The target was a PF04296 family protein from Bacillota.

Target sequence: MRPKKTPLRMCAGCGEMKPKKELARVVRAPQKEDESGSPLPPEISLDLTGKKPGRGAYLCLDAQCLKQARKSRRLERAFSCKIPEEVYQRLEEEIAQAERAAQEAQQPAGPLDEKGQPIIVIEEPEEPLPRRKGGGHG

Starting nanobody (VHH) sequence: QVQLQESGGGLVQAGGSLRLSCKASGINLRNYFVTWYRQAPGKERELVALIDLLGDTDTVDSVKGRFTISRDNVQNTVYLEMNNLKPEDTAVYYCNAQVFLKSEEYWGQGTQVTVSS

None of these binders was made or assayed; all structures and effects on binding are predictions.

The first candidate carried L53P in CDR2, and computed binding went down. Neither it nor the starting nanobody could be placed reliably on the target, so contacts offered no explanation. The starting design remained the template, meaning the best design so far and the basis for the next candidate.

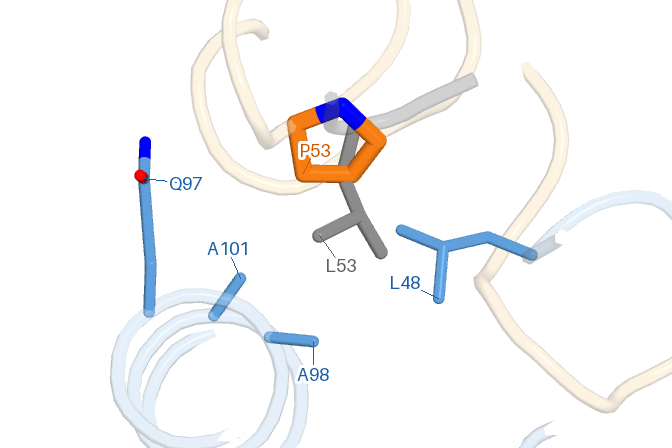
L53P is shown with target L48, Q97, A98 and A101, with the old side chain gray, the new one orange and target residues blue. These views use one predicted model apiece and draw its polar contacts as dashes; the description keeps to bonds found in a majority of the models.

With F33Y+S103G, in CDR1 and CDR3, computed binding went down. The pair added a hydroxyl to an aromatic ring and removed a small polar side chain. The binding mode stayed uncertain, and both replacements were dropped.

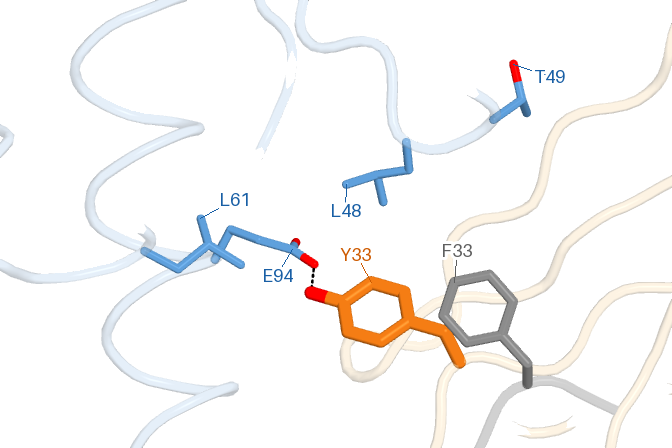
F33Y is shown with target L48, T49, L61 and E94.

D56E in CDR2 lowered computed binding. Glutamate kept the negative charge and extended it by one methylene, but there was still no dependable model of the complex to interpret. The template stayed as it was.

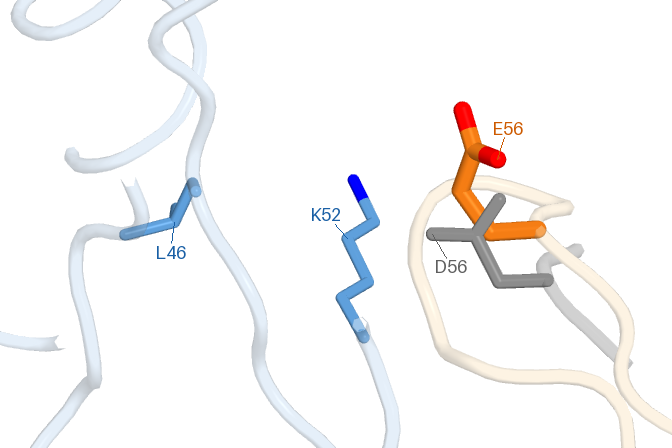
D56E is shown with target L46 and K52.

F33I in CDR1 sent computed binding sharply up. The nanobody now adopted a well-defined position, in which its I33 only grazed target L48. So slight a contact hardly explained the gain; more plausibly, a compact aliphatic side chain allowed an approach that the rings of phenylalanine and tyrosine had hindered. This candidate became the template.

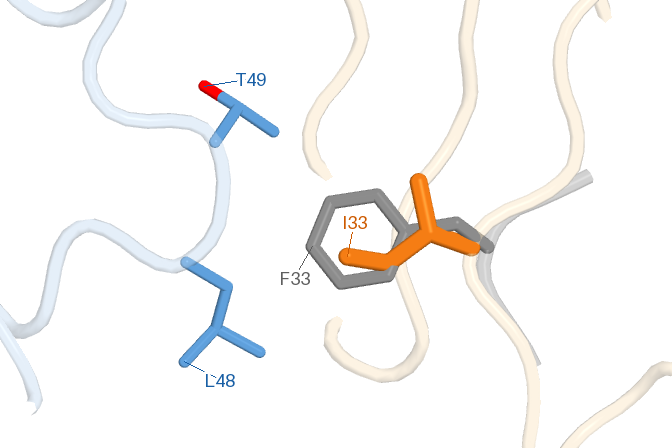
F33I is shown with target L48 and T49.

Y32F in CDR1 left computed binding about the same. With or without its hydroxyl, the ring lay against target A105. The binder shifted, bringing its I33, L47 and L101 against target L48, K51 and A24, respectively, while its D52, D56 and D58 lost their packing with target T49, K52 and K51. These gains and losses may have cancelled, and the replacement was not kept.

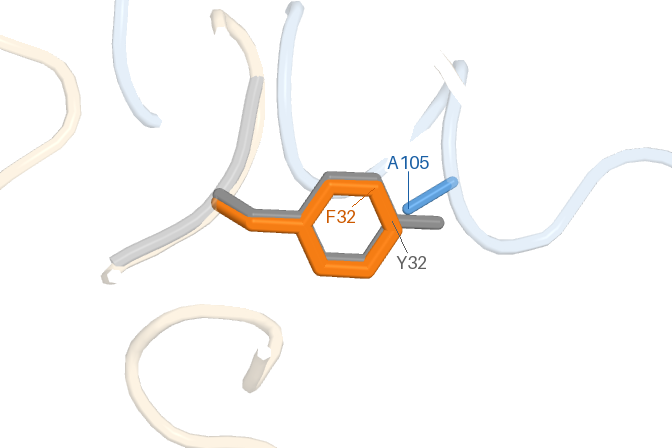
Y32F is shown with target A105, with the old binder superimposed on the new pose.

Computed binding fell steeply with D52E in CDR2. The binder's aspartate had rested against target L48 and T49, whereas the glutamate candidate had no reliable placement. Since the charge was unchanged, the extra length was the likely problem at this closely fitted spot. The template kept D52.

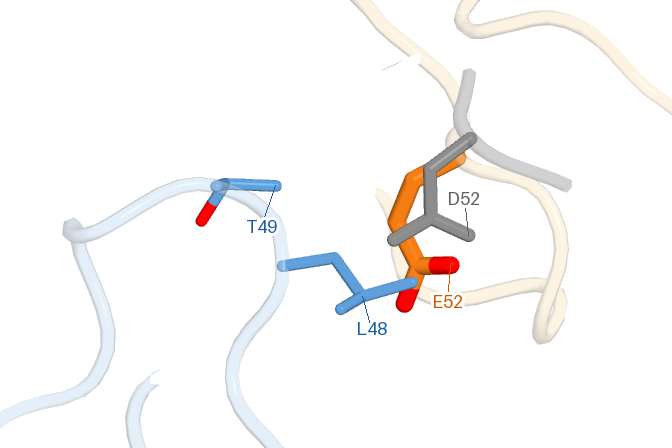
D52E is shown with target L48 and T49.

The CDR2 charge reversal D56R made little difference to computed binding. A salt bridge to target K52 gave way to two positive charges close together, and in the shifted complex binder D52, L53 and L54 lost contact with target T49, Q97 and L46, respectively. A new salt bridge between binder R30 and target E104 may have compensated. The template was unchanged.

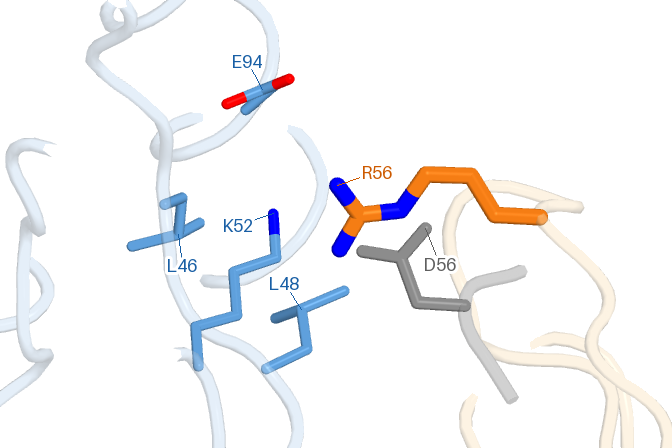
D56R is shown with target L46, L48, K52 and E94.

For N31Y+L54K, spanning CDR1 and CDR2, computed binding went far down. In the template, N31 touched target A101 and hydrogen-bonded to target E104, while L54 nestled among target L46, L48, E94 and Q97. The candidate lacked a defined binding mode and was discarded. Either a bulky ring replacing the small amide or a charge beside the target's leucines could have been responsible.

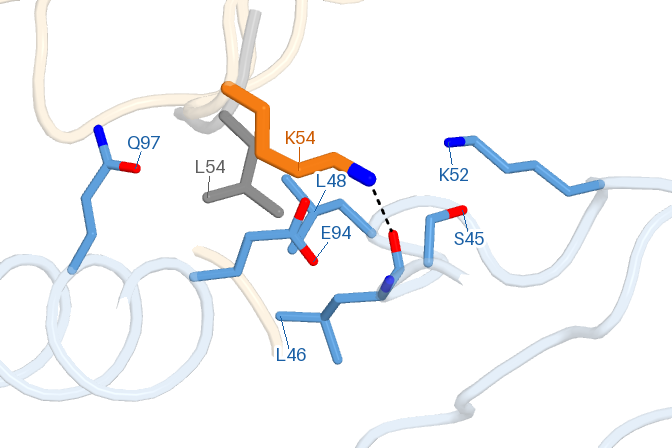
L54K is shown with target S45, L46, L48, K52, E94 and Q97.

D52N+D58P, both in CDR2, brought a large drop in computed binding. Binder D52 had contacted target L48 and T49, and binder D58 had contacted target K51, but the new complex could not be modelled with confidence. Loss of negative charge near the target's lysines, or proline's constraint on the backbone, might have contributed. Neither replacement was retained.

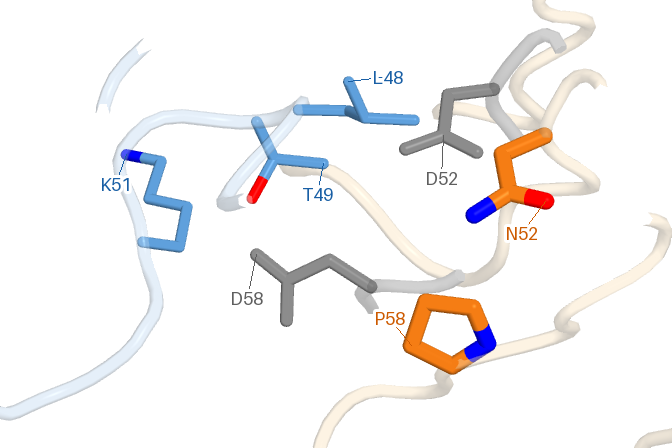
D52N+D58P is shown with target L48, T49 and K51.

L53P was then made on the template containing I33, and computed binding went up. Leucine had contacted target L48, Q97, A98 and A101. In a shifted pose, proline kept the packing with L48 and A101 and the backbone hydrogen bond to Q97. With no added contact to explain the gain, a stiffer CDR2 was one possible cause. The same replacement had hurt the starting design, so its benefit depended on F33I. This candidate became the template.

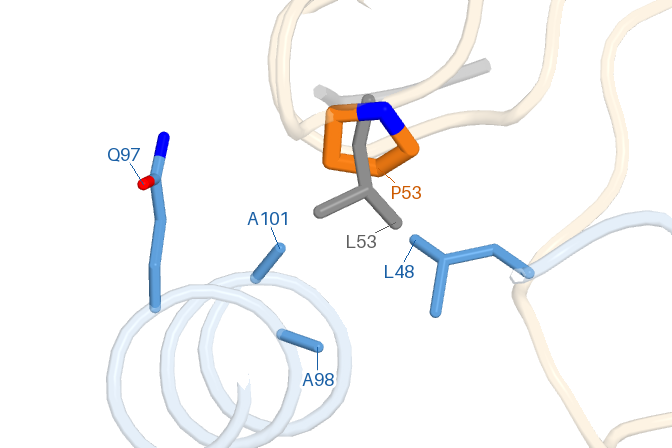
L53P is shown with target L48, Q97, A98 and A101.

Computed binding rose with D58S+V99A, in CDR2 and CDR3. Serine preserved the contact with target K51, while alanine only brushed target A105, where valine had engaged both A102 and A105. Elsewhere, binder L50 reached target K51 and binder K102 reached target Q106. The smaller side chains may have let neighboring residues settle closer, although their separate effects were unknown. Both were carried forward.

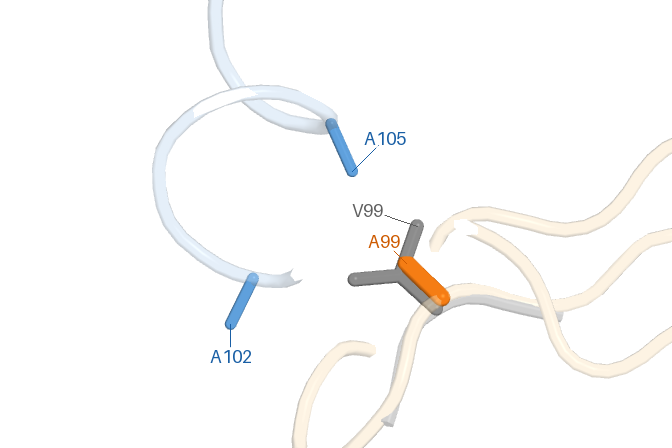
V99A is shown with target A102 and A105.

D52A in CDR2 drove computed binding far down. Alanine still met target L48 and also touched T49, but the binder moved: its I33 lost target T49, and its P53 lost both the contact with target A101 and the backbone hydrogen bond to target Q97. Together with D52E, this suggested that aspartate's particular size and polarity helped to position the surrounding residues. D52 was retained.

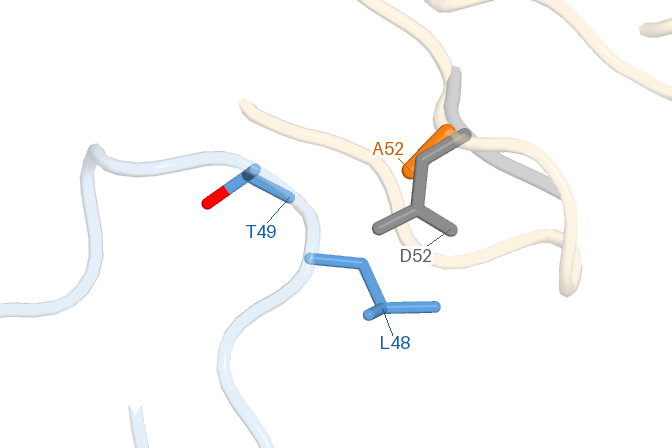
D52A is shown with target L48 and T49.

After I27V in CDR1, computed binding was essentially unchanged. Isoleucine had made only a glancing contact with target A109, and the shorter valine made no persistent contact in the shifted complex. The position appeared peripheral, and the template kept I27.

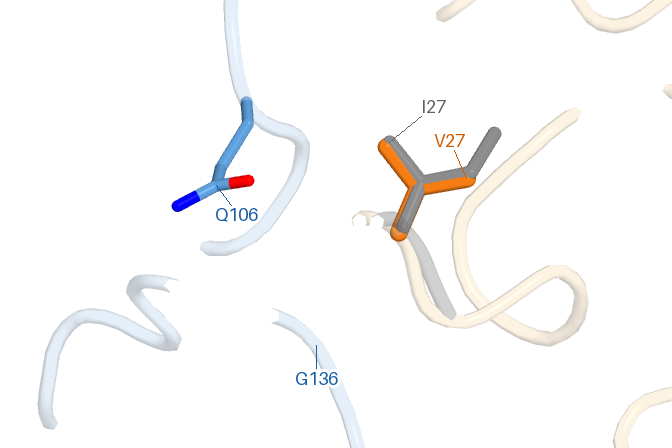
I27V is shown with target Q106 and G136, with the old binder superimposed on the new pose.

G26Q+F100L, in CDR1 and CDR3, held computed binding about level. Glutamine, like glycine, merely skimmed target A109. Binder F100 had lain against target A24, L48 and L61; leucine kept L48 but exchanged the others for A98 and A102 on the target helix. Binder P53 also lost its contact with target L48. One set of hydrophobic contacts seemed to substitute for another, and the pair was not adopted.

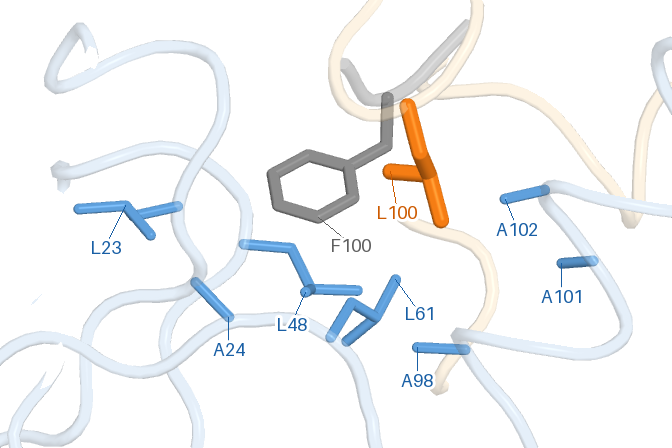
F100L is shown with target L23, A24, L48, L61, A98, A101 and A102.

With I33H+L101Y, in CDR1 and CDR3, computed binding dropped sharply. Binder I33 had contacted target T49, and binder L101 had contacted target E22 and L61; with both replaced, no dependable placement remained. A poor fit for histidine would agree with the earlier results for rings at position 33, but the larger tyrosine at 101 could equally have interfered. The template kept both aliphatic residues.

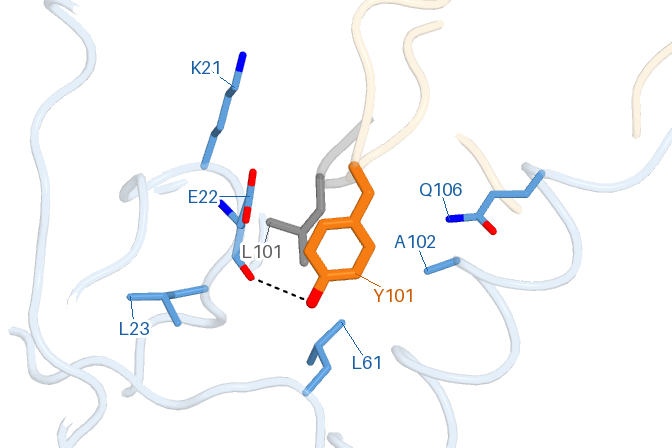
L101Y is shown with target K21, E22, L23, L61, A102 and Q106.

Y32F+F100Y, in CDR1 and CDR3, raised computed binding. Binder F32 stayed against target A105 but gave up the tyrosine's hydrogen bond to that residue's backbone. Binder Y100 kept target A24, L48 and L61 and added A98, and as the pose shifted, binder I33 gained contact with target L48. The neutral result for Y32F alone hinted at a role for Y100, but it came from an earlier template and did not settle the credit. Both replacements entered the template.

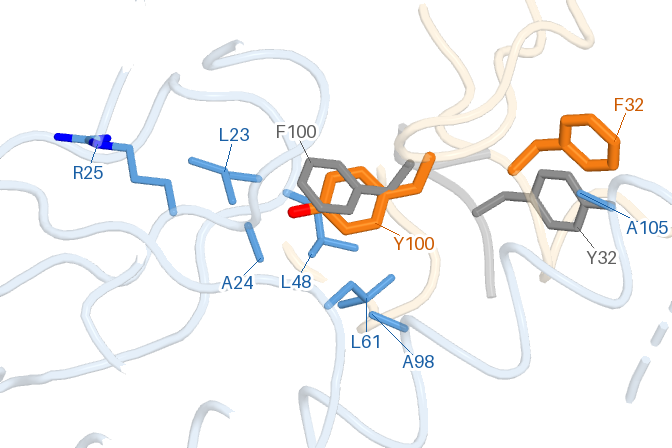
Y32F+F100Y is shown with target L23, A24, R25, L48, L61, A98 and A105.

Computed binding went down with P53L+E104Q, in CDR2 and CDR3. Leucine restored packing with target Q97 and A98, and binder residue 104 touched target Q106 as either acid or amide. However, the binder shifted, separating its N31 from target A105 and its I33 from target T49. This was consistent with proline helping to seat the neighboring CDR1, although the lost charge might also have mattered. The pair was dropped.

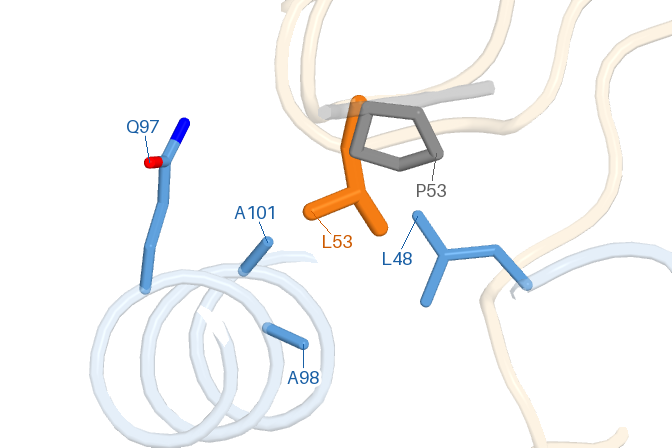
P53L is shown with target L48, Q97, A98 and A101.

N28Y+R30S in CDR1 produced no appreciable change in computed binding. Where asparagine had made no lasting contact, tyrosine lay along target A109, G110 and L112 in a shifted pose and hydrogen-bonded to the G110 backbone. Serine lost the arginine's marginal contact with target E104. The added contacts brought no net benefit, perhaps because this target loop was flexible, and the template was retained.

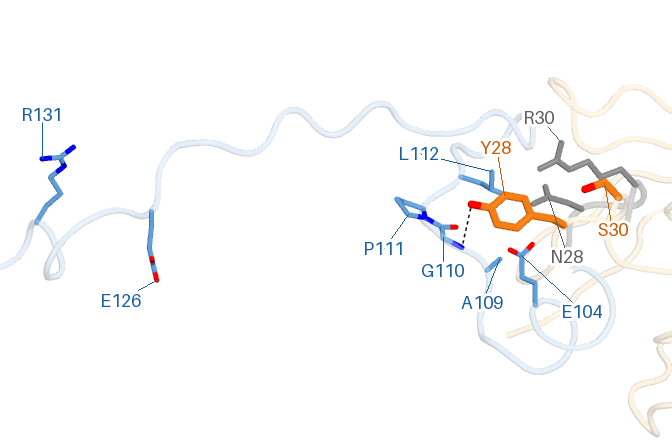
N28Y+R30S is shown with target E104, A109, G110, P111, L112, E126 and R131.

The best design overall carried Y32F+F33I+L53P+D58S+V99A+F100Y. Its computed binding was far above that of the starting nanobody, and its interface was predicted with confidence.

Final sequence: QVQLQESGGGLVQAGGSLRLSCKASGINLRNFIVTWYRQAPGKERELVALIDPLGDTSTVDSVKGRFTISRDNVQNTVYLEMNNLKPEDTAVYYCNAQAYLKSEEYWGQGTQVTVSS

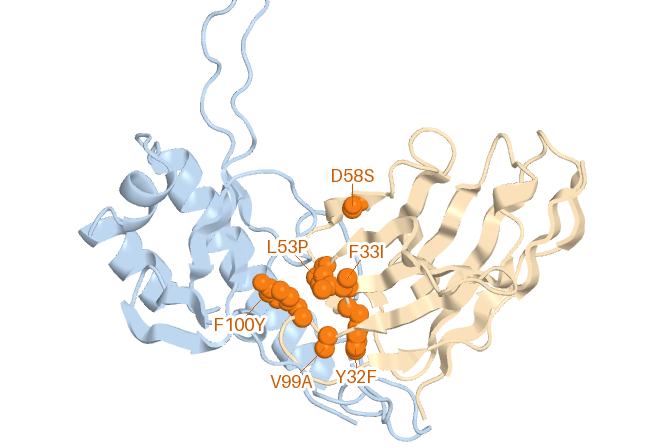
The whole final complex is shown with the target pale blue, the binder pale orange and side chains that differ from the start as orange spheres.

Overall, the predictions favored a binder that surrounded target L48 and lay along the alanine-rich helix from E94 to Q106. The core comprised a compact aliphatic residue at binder position 33, aspartate at 52, proline at 53 once I33 was present, and leucine at 54. In CDR3, they favored sizeable hydrophobic side chains, with Y100 and L101 covering the patch around target A24 and L61. Binder F32 rested on target A105, and small residues at 58 and 99 helped as a pair. Polar contacts linked binder N31 to target E104, the binder P53 backbone to target Q97, and binder D56 to target K52, although that salt bridge appeared dispensable.

The predictions argued against a ring at binder position 33 and against lengthening or trimming D52. Tyrosine at 31 or 101, asparagine at 52, lysine at 54 and proline at 58 were also suspect, though each was tried only within a pair. Gaining or losing contacts with the target loop around A109 made little difference to computed binding.